Mutating a nanobody against a cupin type-2 domain protein

The target, a cupin type-2 domain-containing protein: MDQNPVERVTLASLDLGDAARFSAVDVRRITIAPSIHPGAHWHDGPVFGVVESGSVHFRVGDQDEVILRSGDTFFEPGNATITRFDATNEGVTFLAWFPHPTGADPELTMGEFPPQDSTTPTAPRAR

The starting nanobody: EVQLVESGGGLVQAGGSLGLSCSASGLTFSDYTMGWYRQAPGKQREFVARIKPNGKISYADTVKGRFTISRDNAKNTVYLQMNSLKPEDTAVYYCSSHPDFYFFYWGQGTLVTVSS

Folding the sequences together gives this model.
Amino acid sequence: MDQNPVERVTLASLDLGDAARFSAVDVRRITIAPSIHPGAHWHDGPVFGVVESGSVHFRVGDQDEVILRSGDTFFEPGNATITRFDATNEGVTFLAWFPHPTGADPELTMGEFPPQDSTTPTAPRAR
Amino acid sequence: EVQLVESGGGLVQAGGSLGLSCSASGLTFSDYTMGWYRQAPGKQREFVARIKPNGKISYADTVKGRFTISRDNAKNTVYLQMNSLKPEDTAVYYCSSHPDFYFFYWGQGTLVTVSS
């Protein structure tokens, strides 16, 4: 059997823009209970992750939804709506890397990004 | 069961002040990030303020300098002091709580109306 003693598979190549400004990384193991659906949210920086066990419905913006399972990597861009990150009936445990500037905490905000980008009609505001 | 109960909403004239509070039960309060979101008619719920267990505070740009969030861990209560109120601050204000990033508990909301 002719095998290379080192095997590589590129799982992703990600363009981060100004990512060179990160000076710290928080690494977390996160478990979401079965069938828990956090709702749309966004992060103030990028998040890189890998599913350890279980599975999760994942969608960024209007992109196609995928189901992530054990061993699947994922990327949540900073300042972009994560429209779905919902645990299946198996639940999900994943590792996540949160790069950030030193002294800043990674932040998660519920709702859509940008928070002021609304086209919903409203009554005229009084001033 | 986790419960968040807001109070303090009401009608106030522009330029006025109003204090909101949110009592929490069913959780170890000191371990939770507490926050406030608001939803005006026909708009999406938006972030207002949060205070983490380590004391770090964040505000939406639209309220920075006018609103102050604080917490009293002994009373399991988070507060939002709203000063220099504007008509665009009219909304239902929701208390939020989470121990981790990906799951939020919500209160029922309290209506704040700012008249011109």
């Amino acid at each position: 059997m002719d095998q290379n003693p080192v095997e590589r598979v590129t799982l992703a190549s990600l363009d981060l823009g100004d990512a060179a400004r990160f000076s710290a990384v928080d690494v977390r193991r996160i478990t979401i209970a079965p069938s828990i659906h956090p709702g749309a949210h966004w992060h103030d920086g990028p998040v890189f992750g890998v599913v350890e066990s279980g599975s999760v419905h994942f969608r960024v913006g209007d992109q196609d939804e995928v189901i992530l399972r054990s061993g699947d990597t994922f990327f949540e861009p900073g300042n972009a709506t994560i429209t779905r990150f919902d645990a299946t009936n198996e639940g999900v445990t994943f590792l996540a890397w949160f790069p950030h500037p030193t002294g800043a905490d990674p932040e998660l905000t519920m709702g859509e990004f940008p928070p002021q980008d609304s086209t919903t009609p409203t009554a005229p505001r009084a001033r | 069961e986790v419960q968040l109960v807001e109070s303090g909403g009401g009608l106030v004239q522009a330029g006025g002040s109003l204090g909101l509070s949110c009592s929490a039960s069913g959780l170890t309060f000191s371990d939770y990030t507490m926050g406030w979101y608001r939803q005006a008619p026909g708009k999406q719920r938006e972030f207002v303020a949060r205070i983490k267990p380590n004391g770090k505070i964040s505000y939406a740009d639209t309220v920075k300098g006018r609103f102050t969030i604080s917490r009293d861990n002994a009373k399991n209560t988070v507060y939002l002091q709203m000063n220099s109120l504007k008509p665009e601050d009219t909304a239902v204000y929701y208390c939020s709580s989470h121990p981790d990033f990906y799951f939020f508990y919500w209160g029922q909301g309290t209506l704040v109306t700012v008249s011109s």

Residues are numbered sequentially along each chain, with no antibody scheme. All structures and binding outcomes here come from computational prediction, and none has been measured.

The site is a largely hydrophobic patch of target strands, including I30, I32, H41, F85, F94 and F98, beside a stretch from D105 to E112 where acidic residues sit among the nonpolar P106, L108 and M110. The nanobody's CDR3 lies against the patch, while in CDR2 its R50 and K52 form salt bridges with target E107. Its framework residues Y37 and W106 rest against target M110, and F47 against target T109. Each mutant is compared with the baseline, the best design up to that point.

1. F104P changes a CDR3 phenylalanine that lies against target L108 and M110. The mutation is predicted to strengthen binding, and it enters the baseline. Proline keeps only the M110 contact, and the pose shifts: binder F103 reaches target P38, while binder K52 loses its salt bridge to target D105. Proline restricts the backbone, so it may hold CDR3 in a shape that suits the site.

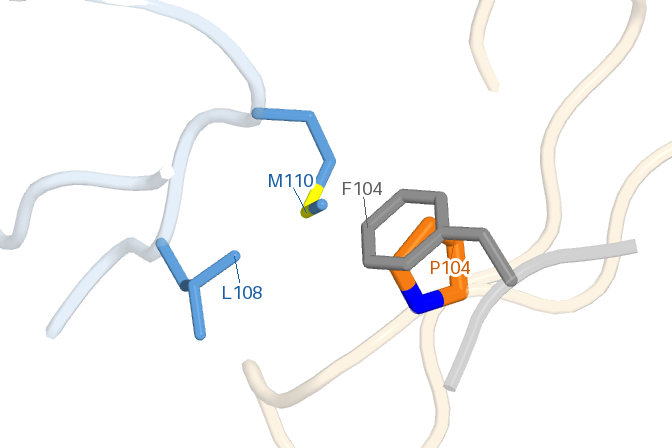
F104P beside target L108 and M110, with the old side chain in gray, the new one in orange and target residues in blue. Only one of the repeated predictions is pictured each time, with dashes for its possible hydrogen bonds; some don't hold up in repeat predictions, and the text doesn't count them.

2. Y32D changes a CDR1 residue with no steady target contact, and F101S removes a CDR3 ring that touches target D26, R28, F98 and P106. Following these mutations, the modelled complex shows improved binding, and both are carried forward. D32 makes no steady contact either, and S101 only grazes target P106 and L108. Binder D100 trades its salt bridge with target R28 for a backbone hydrogen bond. A bulky ring may fit this partly polar edge poorly, but the two effects cannot be separated.

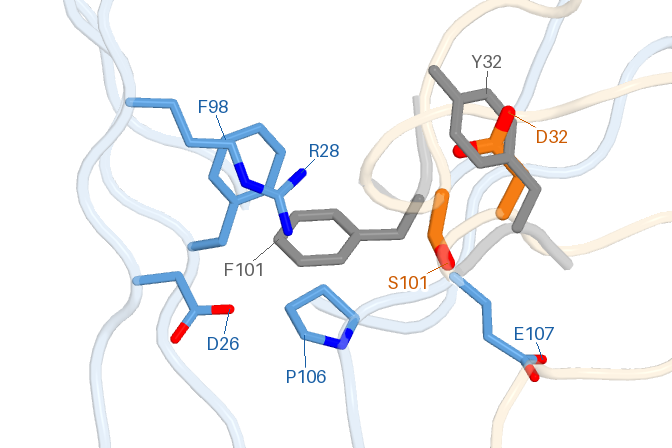
F101S and Y32D, with target D26, R28, F98, P106 and E107.

3. S101N replaces that serine, in light contact with target P106 and L108. It is expected to strengthen the complex, and N101 joins the baseline. Asparagine brushes the same residues as well as target R28 and D105. A short amide plausibly suits these charged neighbours, although no distinct new bond explains the gain.

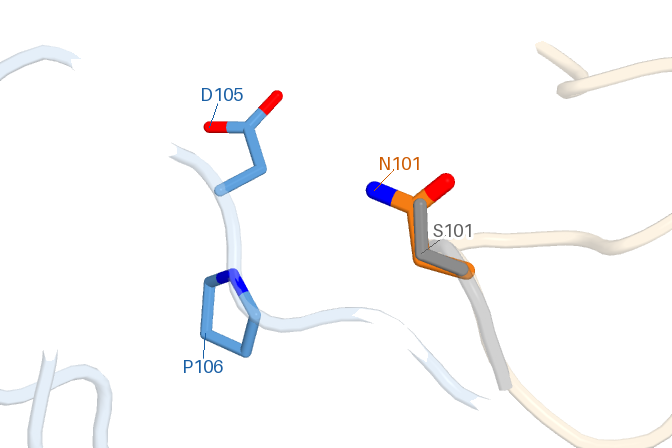
S101N near target D105 and P106.

4. N101Q lengthens the lightly engaged amide, and Y102F removes the hydroxyl from a CDR3 tyrosine seated against target I30, F94, F98 and L108. With this pair, the computed association deteriorates sharply, and the baseline stands. Q101 hydrogen-bonds to the backbone of target P106, while F102 touches target I30 and I32 and leaves its other partners. The displaced ring is a possible cause, though this mutant alone cannot assign the loss.

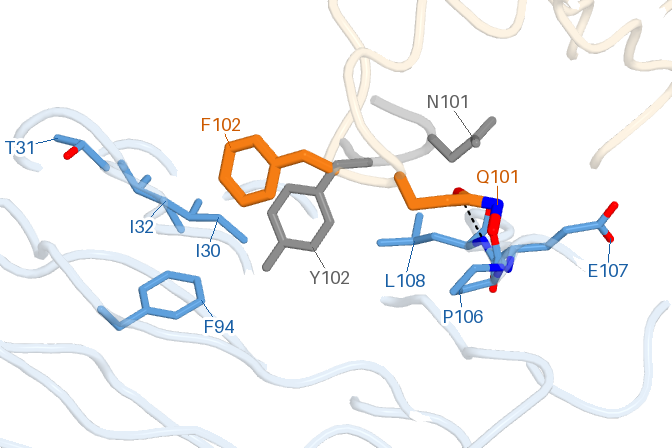
N101Q and Y102F among target I30, I32, F94, P106 and L108.

5. S58R puts a long, basic side chain in place of a CDR2 serine that just reaches target E107. Predicted binding remains comparable, so the serine stays. Arginine does form a salt bridge with E107. That carboxylate already pairs with binder R50 and K52, and a further partner probably adds little.

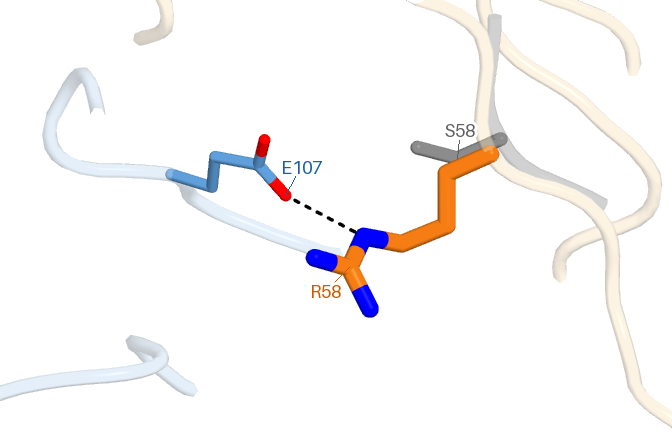
S58R next to target E107.

6. P53S changes a CDR2 proline without steady target contact, and comes with S58R, again replacing the serine at the fringe of target E107. Together they leave predicted binding essentially unchanged, and neither is kept. R58 makes the same salt bridge, and S53 stays clear of the target. Since S58R alone is neutral, position 53 appears to tolerate serine.

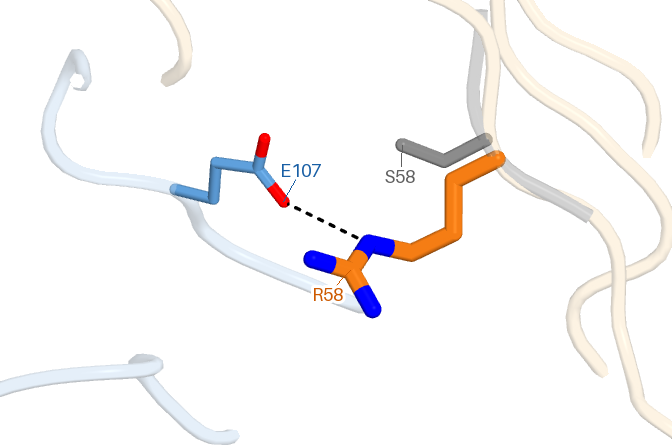
S58R in the double mutant, with target E107.

7. K52R swaps the CDR2 lysine that in this baseline bridges target D105 and E107, and D100S changes the CDR3 residue with a backbone hydrogen bond to target R28. Following both, the modelled complex binds about as before, and the baseline is retained. R52 pairs with E107 only, S100 preserves the backbone bond, and binder N101 gains a hydrogen bond to the backbone of target P106. Both mutations seem to conserve what is needed, a positive charge at 52 and a main-chain interaction at 100.

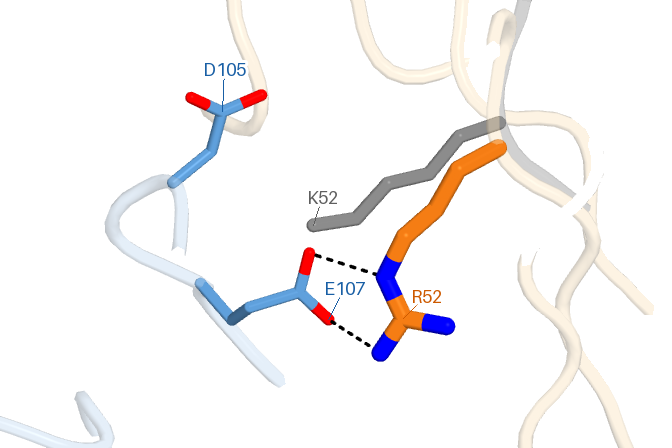
K52R facing target D105 and E107.

8. N101L substitutes a hydrophobic side chain of similar size for the asparagine that skims target R28, D105, P106 and L108. It is expected to weaken the complex greatly and is dropped. Leucine settles against target F98 and P106, but the pose shifts and binder D100 loses its backbone bond to target R28. The new nonpolar contact seems to come at the expense of the loop's placement.

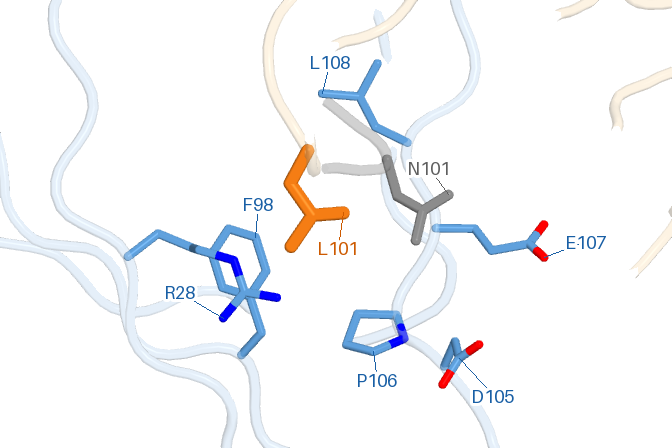
N101L with target R28, F98, D105, P106 and L108.

9. F103Y adds a hydroxyl to the CDR3 ring nestled among target I32, P38, H41, F85, L108 and M110. With this mutation, the modelled association deteriorates, so phenylalanine stays. Tyrosine hydrogen-bonds to H41 and still touches P38 and L108, but loses I32, F85 and M110. Accommodating the hydroxyl probably draws the ring out of its hydrophobic seat, a cost the new bond does not repay.

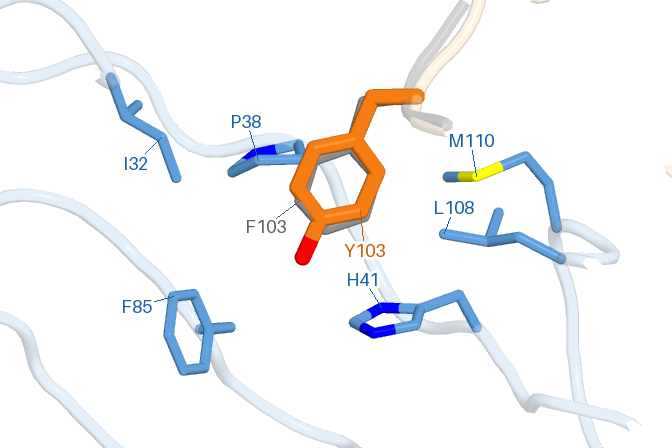
F103Y among target I32, P38, H41, F85, L108 and M110.

10. K56R exchanges a CDR2 lysine that makes only a glancing contact with target G103. Computed binding afterwards remains comparable, and the mutation is not adopted. Arginine has no steady target contact, as one might expect of a peripheral position where either basic residue can face solvent.

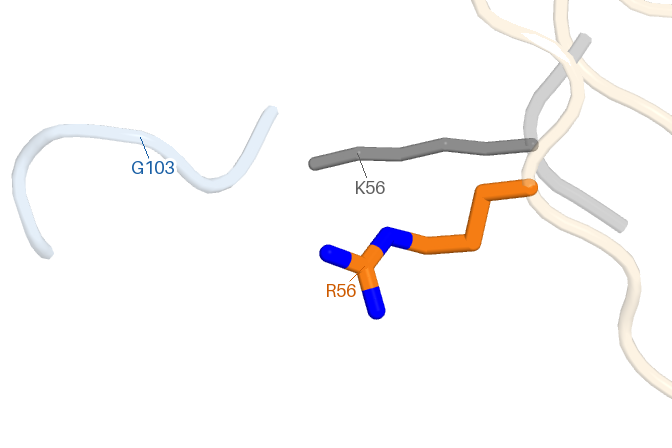
K56R near target G103.

11. Y102F, now on its own, changes the tyrosine held against target I30, F94, F98 and L108. It weakens predicted binding severely and is set aside. Phenylalanine keeps I30 and L108 but loses F94 and F98, and neighbouring binder F103 loses target I32. This mutation would suffice to account for mutant 4, leaving the effect of N101Q unknown. The hydroxyl may help position the ring. It hydrogen-bonds to target H43 and E76 in the starting model, but no such bond is evident in the baseline, so the contacts explain the loss only partly.

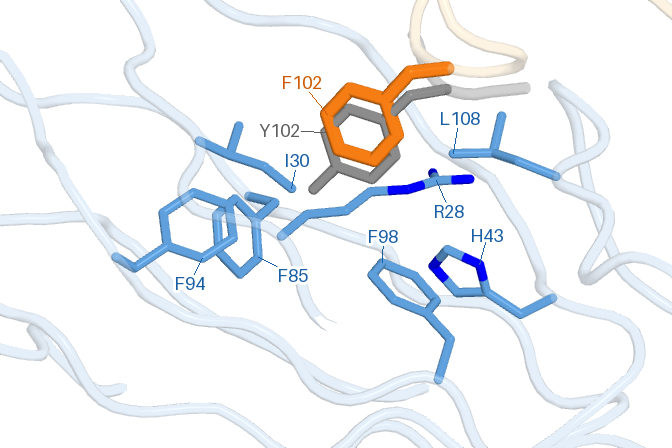
Y102F with target I30, H43, F85, F94, F98 and L108.

12. N101F restores the original ring in place of the asparagine loosely touching target R28, D105, P106 and L108. Following this reversion, the modelled complex shows impaired binding, and N101 remains. The ring lies against D105 and P106, binder K52 gains a hydrogen bond to the D105 backbone, and binder D100 leans against R28. Despite these additions, the position seems to prefer a small polar residue. Size alone cannot be the reason, since leucine fares worse than phenylalanine.

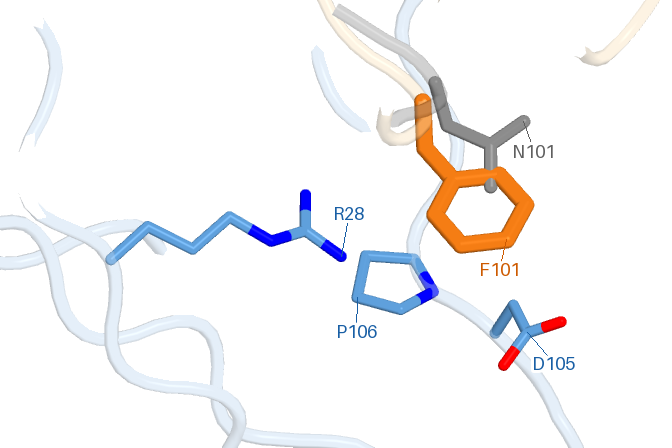
N101F beside target R28, D105 and P106.

13. S58E places an acid at the CDR2 serine bordering target E107, and P104L replaces the CDR3 proline resting on target M110. The pair is expected to weaken the complex substantially, and neither goes forward. E58 sits close to the like charge of E107. L104 keeps the M110 contact, but binder F103 loses target H41 and L108, although a few contacts appear elsewhere. Repulsion and a less constrained CDR3 are both plausible causes, and neither is tested alone.

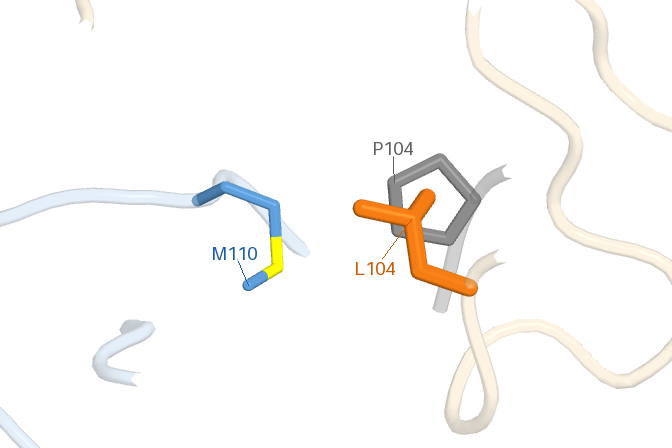
P104L against target M110.

14. F103L puts an aliphatic side chain where the ring meets target I32, P38, H41, F85, L108 and M110. With this change, the predicted association deteriorates markedly, and the baseline is unchanged. Leucine loses I32 and F85 while keeping the rest, and binder N101 gains a hydrogen bond to the backbone of target P106. Tyrosine also loses I32 and F85, which suggests that reaching them takes a full, unsubstituted ring.

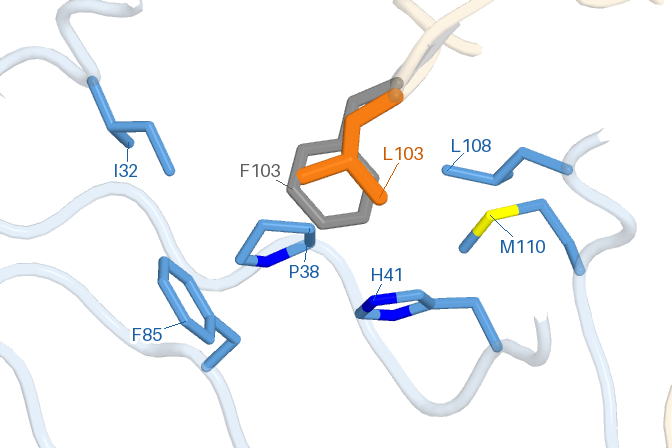
F103L among target I32, P38, H41, F85, L108 and M110.

15. Y102S keeps a hydroxyl but removes the ring that contacts target I30, F94, F98 and L108. Computed binding after this mutation falls steeply, and tyrosine is retained. Serine makes only a faint contact with L108, and binder F103 again loses target I32. Taken with Y102F, this implies that the site wants both the ring and its hydroxyl, and that Y102 helps seat its neighbour.

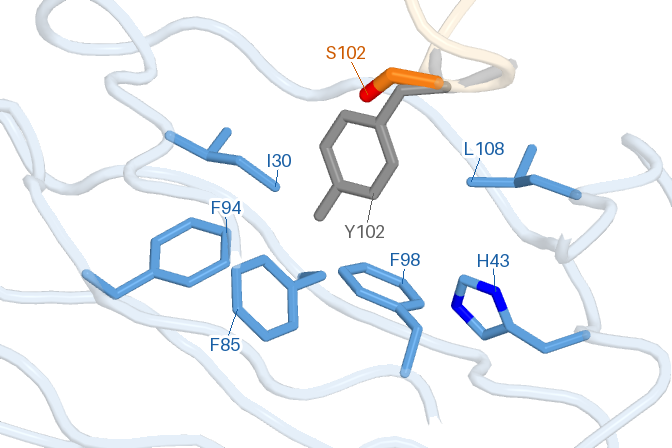
Y102S with target I30, H43, F85, F94, F98 and L108.

16. R50V shortens the CDR2 arginine that forms a salt bridge with target E107 and hydrogen-bonds to target T109 and the L108 backbone. It is predicted to weaken binding drastically and is not kept. Valine makes no steady target contact, and the pose shifts. With neither charge nor a side-chain hydrogen-bond donor, it presumably cannot anchor CDR2 to this stretch.

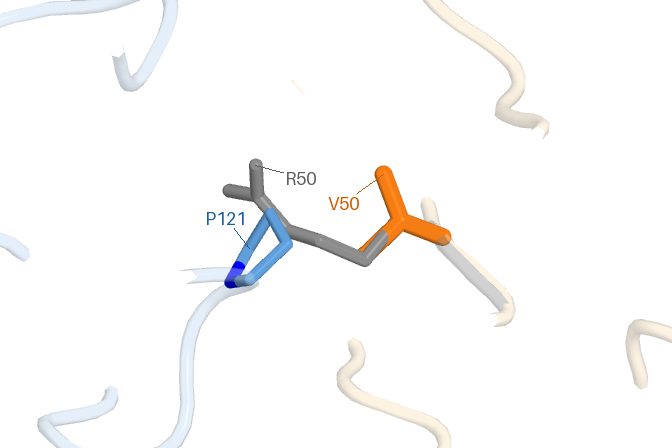
R50V, with the old binder laid onto the new pose and target P121 drawn.

The best design overall is mutant 3, which differs from the start by Y32D, F101N and F104P. Its predicted binding is far better than that of the starting nanobody, and its interface is modelled with confidence.

Its sequence: EVQLVESGGGLVQAGGSLGLSCSASGLTFSDDTMGWYRQAPGKQREFVARIKPNGKISYADTVKGRFTISRDNAKNTVYLQMNSLKPEDTAVYYCSSHPDNYFPYWGQGTLVTVSS

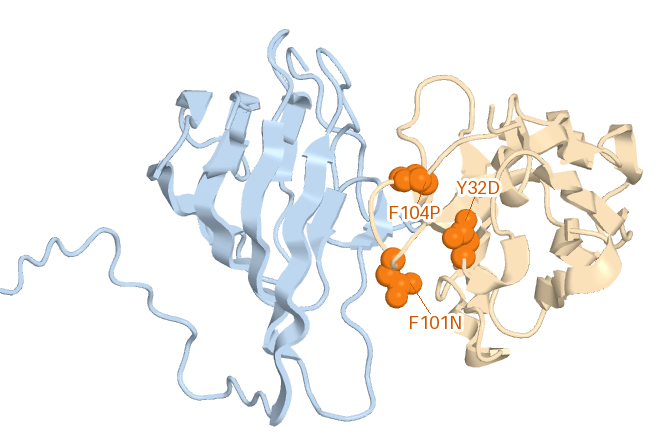
The final complex, with the target in pale blue, the binder in pale orange and the side chains that differ from the start as orange spheres.

For this target, the predictions favor a CDR3 with adjacent aromatic residues on the hydrophobic patch: tyrosine at binder position 102, against target I30, F94, F98 and L108, and phenylalanine at 103, reaching target I32 and F85. They favor a small polar residue at 101, with asparagine the best of those tried, and proline at 104, beside target M110. In CDR2 they favor arginine at 50, engaging target E107, L108 and T109, with a basic residue at 52 alongside. Binder Y37, F47 and W106 complete the interface around target T109 and M110, though they are never mutated here.

The models tolerate the substitutions tried at binder positions 52, 53, 56 and 100, and arginine at 58, without gaining from them. They disfavor leucine or phenylalanine at 101, shrinking either aromatic residue, removing the hydroxyl at 102 or adding one at 103, and stripping out R50. An acid facing target E107 is also suspect, though it is seen only together with loss of the proline. A new hydrogen bond or salt bridge does not by itself improve predicted binding here, least of all when it unsettles the aromatic pair.